The target is a bacterial ACT domain-containing protein, and the sequence used may represent a single domain of it.

Target sequence: MTIDHTAPHWLVTVTGADKPGIIAAIATVLAENEVDVEDVSMTRLSGNFAMILLARGGNEAALRRHLIATAGQLEMKIHLESASSDVSSAEPNAFISAAGPNRVGIVAGISRALADHDVNIIEMSTRLLERTRVPVYLVQIECRLEGEWSQVADALASVAEKLGIDLRFEPMQSSDL

Starting binder, a 63-residue minibinder: ESLFLKFIELIKASKDLTKEELKEAMVKILKEKYGDEYDDDEEIYAVIRWIAKRNKLKLSYFD

This is the structural model for those sequences.
Amino acid sequence: MTIDHTAPHWLVTVTGADKPGIIAAIATVLAENEVDVEDVSMTRLSGNFAMILLARGGNEAALRRHLIATAGQLEMKIHLESASSDVSSAEPNAFISAAGPNRVGIVAGISRALADHDVNIIEMSTRLLERTRVPVYLVQIECRLEGEWSQVADALASVAEKLGIDLRFEPMQSSDL
Amino acid sequence: ESLFLKFIELIKASKDLTKEELKEAMVKILKEKYGDEYDDDEEIYAVIRWIAKRNKLKLSYFD
């Protein structure tokens, strides 16, 4: 339930070379500006850092000034944008797993098929088995379908056939643990 | 049969295998599918953990 629509809401993005202390520095600036962190998503990829967070409160001009200074100190890119106070995210209800020789276009083919049916990718991660003559690219995707399951399945099967990749598409099941 | 299904079923059976036996079984599956040796232990274990995590499977040798 969303409350207090009078407080400003922020989307903060942080990118750059990975190093210790990035999160501590950002969290400190936000706390000193009386900004409350509501949600965070962060990842590391081959020595690179990326983080997106939703936050609430503070004074825009002061917060922007302090984040600019912190970006310089960290040698990072930091952006501050206004965000909606009533944001909800869709839960994933489907899994896609794919594997094949390191062929150009695997992610592009899968993502285009999903986009053509208005399917959002919620999370995606990949692995590359590369210490060999025949590298293998592995993909796992979480997405949300609002219908058209058989049509999406047919589109993904067509992508898999055209690219010569192994692909699995299935409903995401809730655990009752 | 799907490659990921084979990996998932192998991981589900992992309590009956040593860590090395699990790795060797996955290497065998990859060799049968792609005809090459995928014998870098760090890459193979990273893939096993990644699949287990994303599919909510428990592994007896990893946290």
């Amino acid at each position: 339930m969303t409350i207090d629509h009078t407080a400003p809401h922020w989307l903060v993005t942080v990118t750059g070379a990975d190093k210790p202390g990035i999160i501590a520095a950002i969290a400190t600036v936000l706390a000193e500006n009386e900004v409350d962190v509501e949600d965070v998503s962060m990842t590391r990829l081959s020595g690179n850092f990326a983080m997106i967070l939703l936050a609430r409160g503070g004074n825009e001009a002061a917060l922007r000034r302090h984040l600019i200074a912190t970006a310089g100190q960290l040698e990072m890119k930091i952006h501050l944008e206004s965000a909606s106070s009533d944001v909800s995210s869709a839960e994933p209800n489907a899994f896609i797993s794919a594997a094949g020789p390191n062929r150009v276009g695997i992610v592009a083919g899968i993502s285009r098929a999903l986009a053509d049916h208005d399917v959002n990718i919620i999370e995606m991660s990949t692995r590359l088995l590369e210490r060999t003559r025949v590298p293998v690219y592995l993909v796992q995707i979480e997405c949300r379908l609002e219908g058209e399951w058989s049509q999406v399945a047919d589109a993904l099967a067509s992508v898999a056939e055209k690219l010569g990749i192994d692909l699995r598409f299935e409903p995401m099941q809730s655990s009752d643990l | 049969e799907s490659l990921f299904l084979k990996f998932i079923e192998l991981i589900k059976a992992s309590k009956d295998l040593t860590k090395e036996e699990l790795k060797e079984a996955m290497v065998k599956i990859l060799k049968e599918k792609y005809g090459d040796e995928y014998d870098d232990d760090e890459e193979i274990y990273a893939v096993i953990r990644w699949i287990a995590k994303r599919n909510k499977l428990k592994l007896s040798y990893f946290d």

The site is mostly a face of β-strands. It combines the target's nonpolar Ala99, Leu129, Val136 and Leu138 with polar Ser125 and Gln140 and charged Glu123, Arg131, Asp166 and Arg168. All structures and binding outcomes here are predicted by computation, and none is measured. Every substitution is in the binder, and the starting design is the first lead.

## Variant 1

Following L5D, V47M and W50L, the target is predicted to be bound far worse than by the current lead. No reliable pose emerges. In the lead's third helix, Val47 touches target Arg127, Leu129 and Leu138, while Trp50 spans the strands and hydrogen-bonds to target Ser125. Leucine probably cannot replace that broad ring.

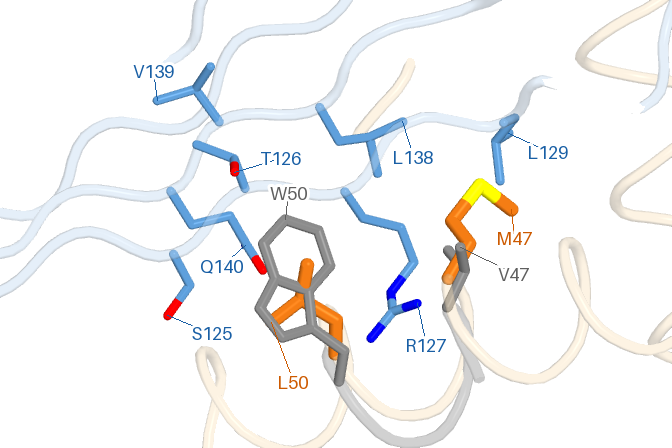
W50L and V47M near target Ser125, Arg127, Leu138 and Gln140, with old side chains gray, new ones orange and target residues blue. Only one of the repeated predictions is pictured each time, with dashes for its possible hydrogen bonds; only those that persist from model to model count as bonds in the text.

## Variant 2

Under F4R, L5V and E43S, predicted affinity falls steeply. The model cannot place the binder with confidence. The lead's Phe4, in the first helix, covers target Ser97, Ala98, Ala99 and Leu138, a largely nonpolar patch that probably suits arginine poorly.

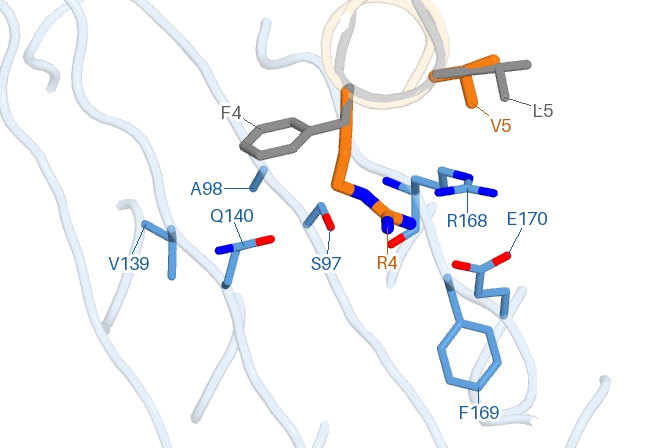
F4R and L5V, laid onto the earlier design's pose, near target Ser97, Ala98 and Arg168.

## Variant 3

Once L5M, Y38F and N55G are introduced, the modelled interaction weakens. The pose is uncertain. Glycine removes the side chain that hydrogen-bonds to target Gln140, and phenylalanine removes the hydroxyl of loop residue Tyr38, which bonds to the target's Val134 backbone. Either loss could contribute.

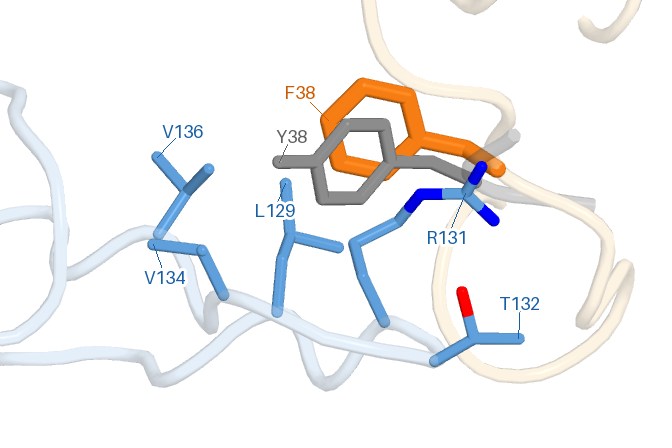
Y38F beside target Leu129, Thr132, Val134 and Val136.

## Variant 4

Following L5V, I8F and E37R, predicted binding is much poorer than the current lead's. No dependable pose results, and the old contacts offer little explanation: Leu5 and Ile8 hardly engage the target, and Glu37 bonds to target Thr132 through its backbone.

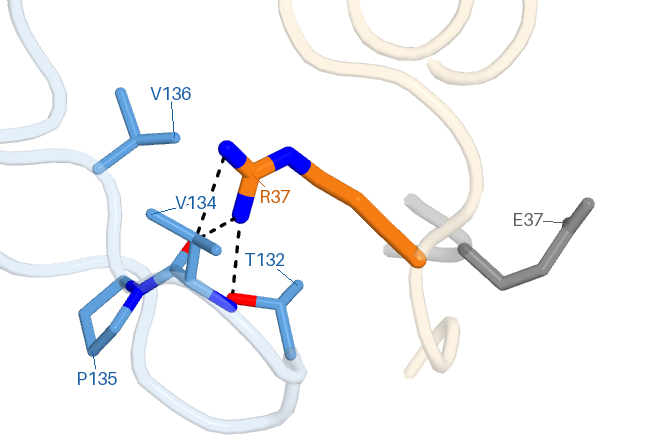
E37R beside target Thr132, Val134 and Val136.

## Variant 5

Under F4L, D36E and R54S, computed affinity goes down. Leu4 retains target Ser97 and Gln140 but leaves Ala98, Ala99 and Leu138, suggesting it is too small for the patch. Glu36 loses hydrogen bonds to target Thr132 and Val134. Ser54 trades a salt bridge with target Glu123 for hydrogen bonds to Ser125 and Gln140.

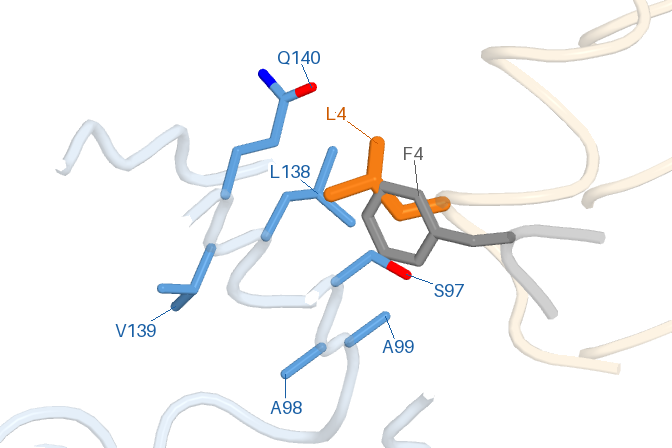
F4L beside target Ser97, Ala98, Ala99 and Leu138.

## Variant 6

Once Y34F, V47L and R54F are introduced, the predicted interaction strengthens. Phe54, in the third helix, gives up the salt bridge but lies across target Glu123, Ser125, Gln140, Ile141 and Glu142. Even polar residues offer carbon surface for a flat ring to cover. Phe34, in the second helix, adds target Ala99 and Gly100 to its contacts with Pro101 and Val136, while Leu47 keeps valine's partners. Broader coverage may explain the gain, though no substitution is tested alone. All three carry forward in the new lead.

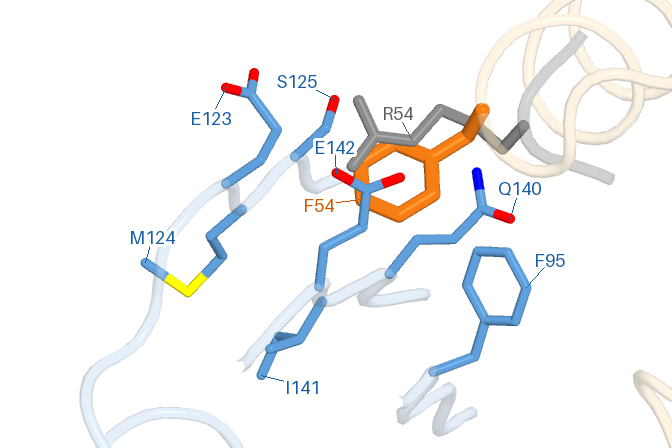
R54F beside target Glu123, Ser125, Gln140, Ile141 and Glu142.

## Variant 7

Following E37I, A46I and F54L, the target is expected to be bound far less well than by the current lead. Leu54 keeps target Ser125 and Gln140 but no longer reaches Glu123, Ile141 or Glu142, so hydrophobicity alone seems insufficient here. Ile37 touches target Thr132, and Ile46 only grazes Arg127.

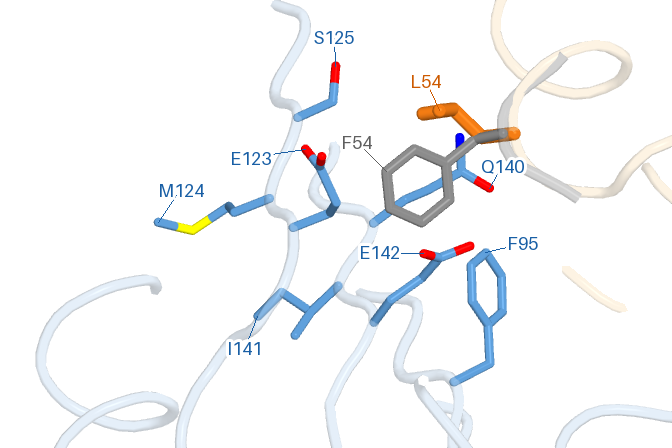
F54L beside target Glu123, Ser125, Gln140 and Glu142.

## Variant 8

Under E1Q, I8Y and L30Y, predicted affinity drops sharply. Tyr30, in the second helix, keeps target Leu129 and adds Thr132, while positions 1 and 8 remain marginal. However, Lys33 loses its salt bridge to target Asp166 and Leu47 leaves target Leu138, so the added bulk may shift the binder.

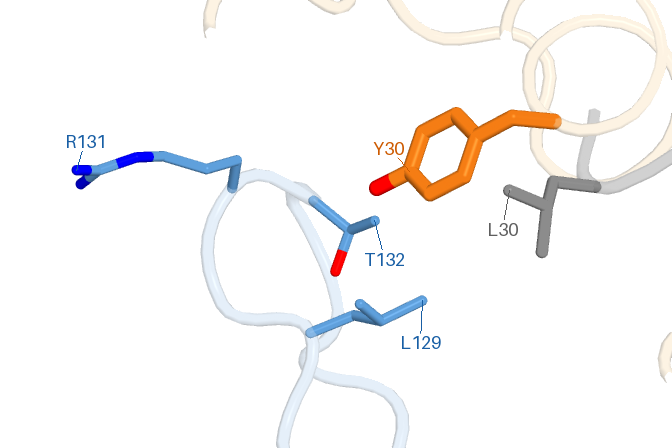
L30Y beside target Leu129, Arg131 and Thr132.

## Variant 9

Once F34Y, L47V and F54K are introduced, the modelled interaction weakens greatly. Tyr34 touches only target Val136, and Val47 loses target Arg127. Lys54 forms a salt bridge with target Glu123, which apparently does not repay the lost coverage.

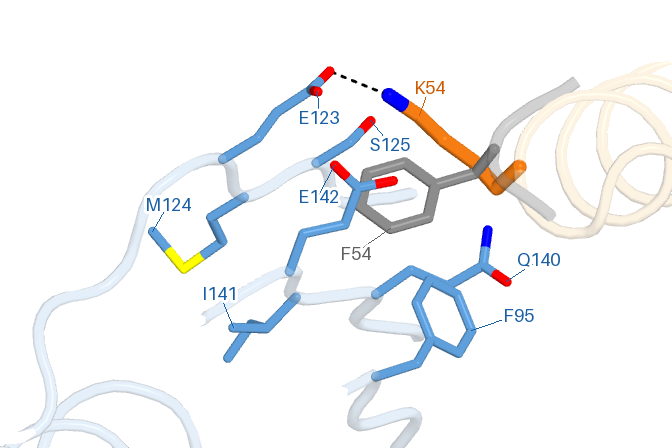
F54K beside target Phe95, Glu123 and Gln140.

## Variant 10

Following L3F, W50F and I51L, binding is predicted to be far weaker than the current lead's. The binder's placement is uncertain. Phenylalanine is aromatic but smaller than tryptophan, and it lacks the ring NH that could bond to target Ser125. Phe3 also adds bulk beside target Asp166.

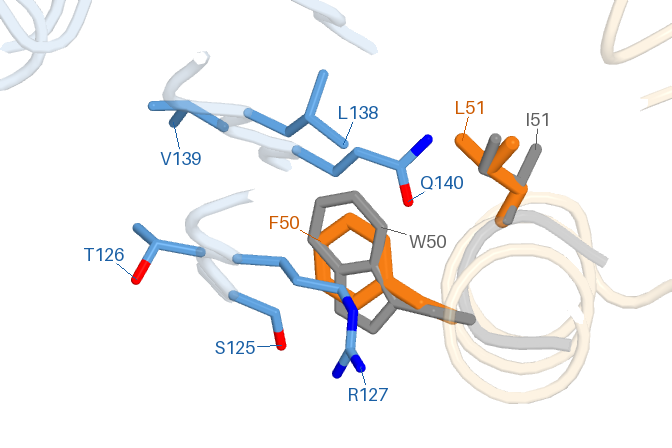
W50F and I51L near target Ser125, Arg127, Leu138 and Gln140.

## Variant 11

Under L3V, M26F and D36G, computed affinity goes up. Val3 preserves the backbone hydrogen bond to target Asp166, and neighbouring Ser2 gains a bond to the same residue. Phe4 gains target Ala99 but loses Gln140. Phe26 makes no lasting target contact, and Gly36 gives up a salt bridge to target Arg133 and backbone bonds nearby. The contacts explain the gain only partly, and changes in core packing or loop freedom may contribute. This variant becomes the current lead, with all three substitutions retained.

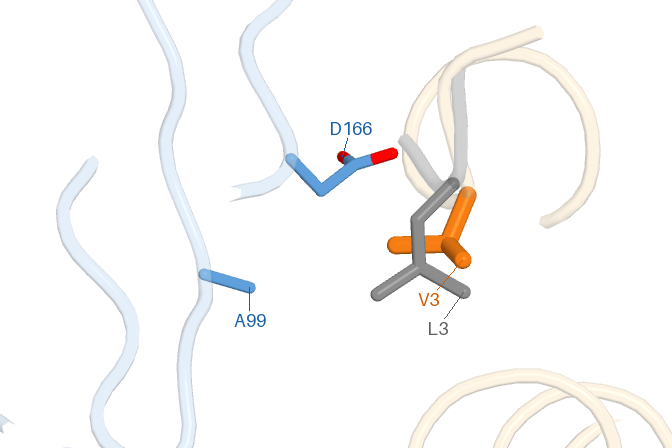
L3V beside target Ala99 and Asp166.

## Variant 12

Once Y38W, L47F and F54P are introduced, the predicted interaction becomes much weaker. Pro54 touches only target Phe95 and Gln140 and may distort its helix. Phe47 loses target Arg127, and Trp38 moves from target Thr132 to Leu129 and Arg131.

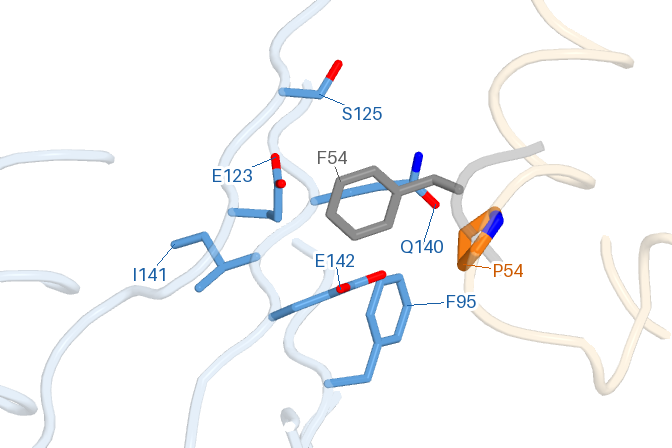
F54P beside target Phe95, Glu123, Gln140 and Glu142.

## Variant 13

Following V3H, G36W and W50Y, the target is predicted to be bound much worse than by the current lead. The model settles on no trustworthy pose. Tyrosine can donate a hydrogen bond, but probably cannot match tryptophan's fit between target Ser125 and Gln140. The larger side chains at 3 and 36 may also interfere.

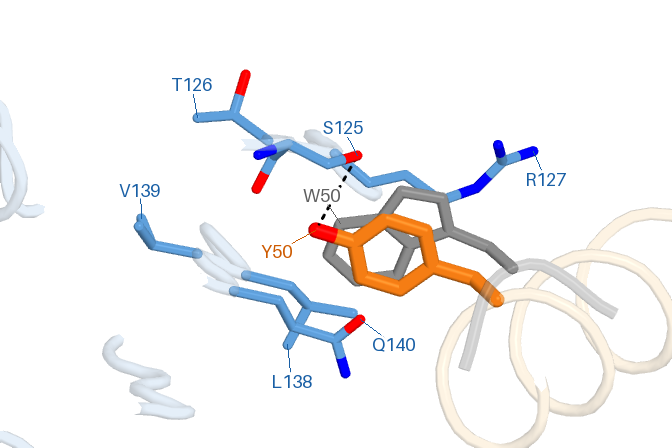
W50Y beside target Ser125, Arg127, Leu138 and Gln140.

## Variant 14

Under L5M, F34Y and L47K, expected affinity declines. Tyr34 touches target Thr132 and Val136 but leaves Ala99, Gly100 and Pro101, where its hydroxyl may fit poorly. Lys47 bonds to the target's Leu128 backbone but loses Leu138 and brings positive charge near Arg127. Met5 adds contact with target Arg168.

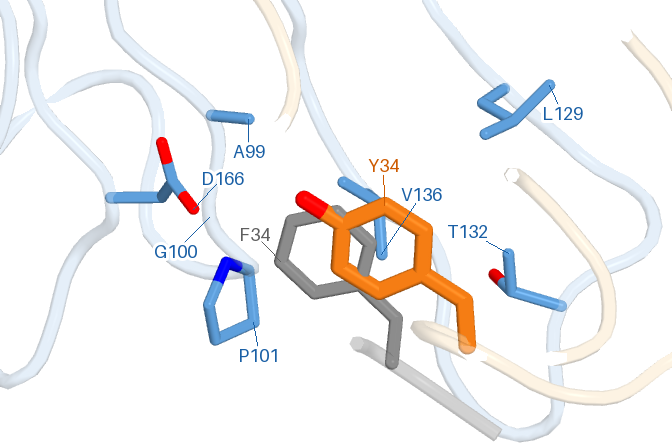
F34Y beside target Ala99, Gly100, Pro101 and Val136.

## Variant 15

Once F34Y, A46G and F54K are introduced, the modelled interaction weakens substantially. Tyr34 again retains only target Val136, and Lys54 pairs with target Glu123 while losing Ile141 and Glu142. Gly46 scarcely reaches the target but may destabilize the third helix.

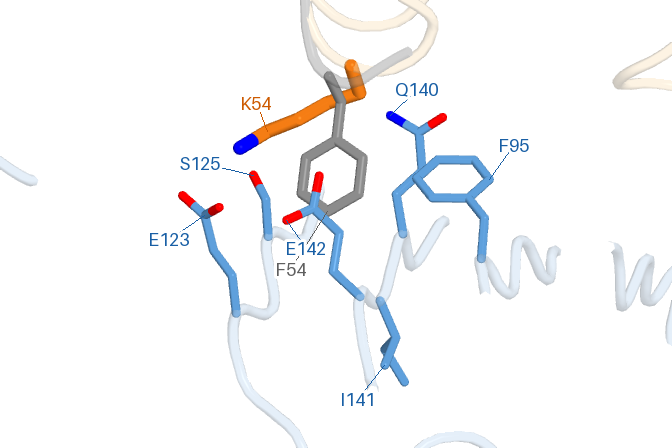
F54K beside target Glu123, Ser125, Gln140 and Glu142.

## Variant 16

Following F4N, F34R and E43Q, predicted binding falls far below the current lead's. No pose is reliable. Polar side chains replace the rings that flank target Ala99, probably sacrificing nonpolar contact, and Gln43 removes a negative charge beside target Arg131.

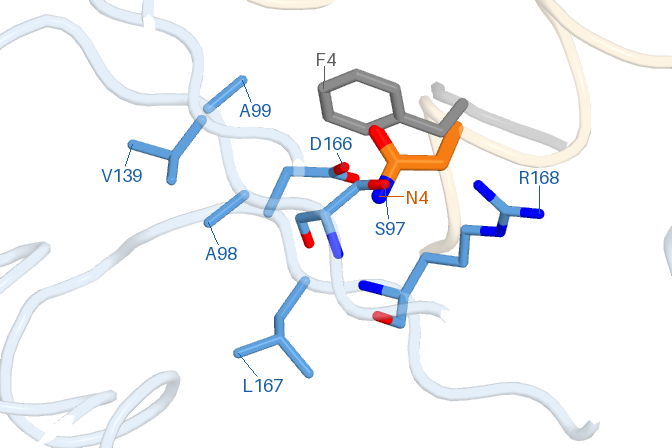
F4N, laid onto the earlier design's pose, near target Ser97, Ala99 and Arg168.

## Variant 17

Under V3I, L5D and I51V, predicted affinity holds roughly steady. Ile3 keeps the backbone bond to target Asp166, and Val51 remains peripheral. Asp5 gains a salt bridge with target Arg168 but sits near the like-charged Glu170, and Asn55 loses its bond to that arginine. These effects may cancel, and the current lead is kept.

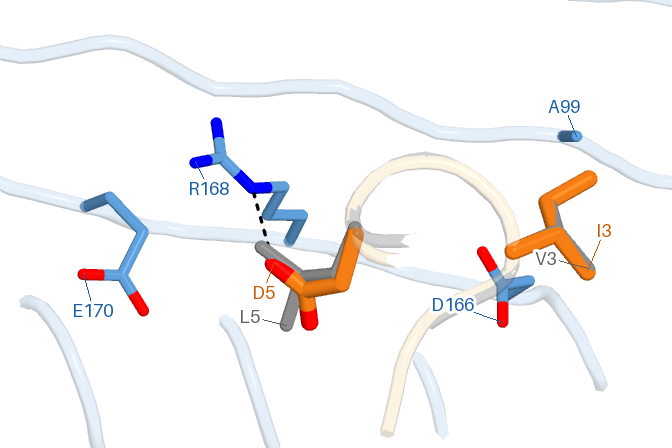
V3I and L5D near target Asp166, Arg168 and Glu170.

## Variant 18

Once F4Y, D39N and E43D are introduced, the computed interaction weakens severely. Tyr4 gains target Gln140 but loses Ala99 and Arg168. Asp43 keeps the charge and the contact with target Leu129, yet seems too short for glutamate's bonds to the Glu130 and Arg131 backbone. Asn39 loses a faint contact with target Arg131.

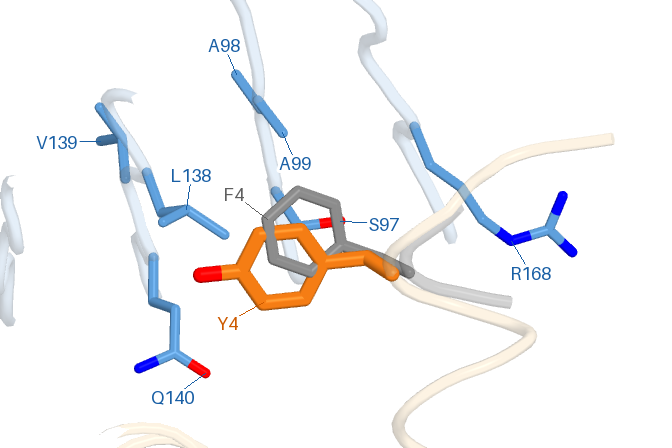
F4Y beside target Ser97, Ala99, Leu138 and Gln140.

## What the predictions favor

The best design is variant 11, which carries L3V, M26F, Y34F, D36G, V47L and R54F. It is predicted to bind far better than the starting design, with a confidently modelled interface.

Final sequence: ESVFLKFIELIKASKDLTKEELKEAFVKILKEKFGGEYDDDEEIYALIRWIAKFNKLKLSYFD

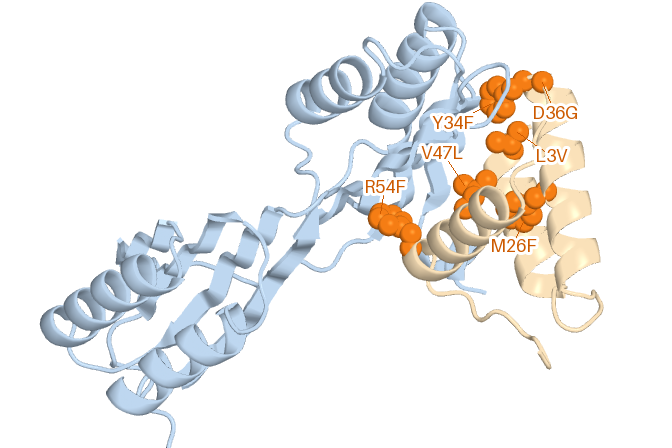
The final complex, with the target pale blue, the binder pale orange and side chains that differ from the start as orange spheres.

Because substitutions were tested in groups, preferences at single positions are inferences. The predictions favor aromatic coverage of the target's strands: Trp50 from Ser125 to Gln140, Phe54 over Glu123 and Gln140 to Glu142, Phe4 over Ser97 to Ala99, and Phe34 against Ala99 to Pro101. Medium aliphatic side chains, Leu30 and Leu47, suit target Leu129, with Leu47 also reaching Leu138.

Polar contacts surround this core. Binder Ser2, Lys33 and the backbone at position 3, which accepts valine or isoleucine, engage target Asp166. Binder Asp40 and Glu43 meet target Arg131, Asn55 bonds to target Gln140 and Arg168, and Lys56 pairs with target Glu142.

The predictions argue against replacing Trp50 or Phe4, even with other aromatics, and against tyrosine or arginine at 34 and replacements for Glu43. They also disfavor giving up the ring at 54, whether for a smaller side chain or for a salt bridge.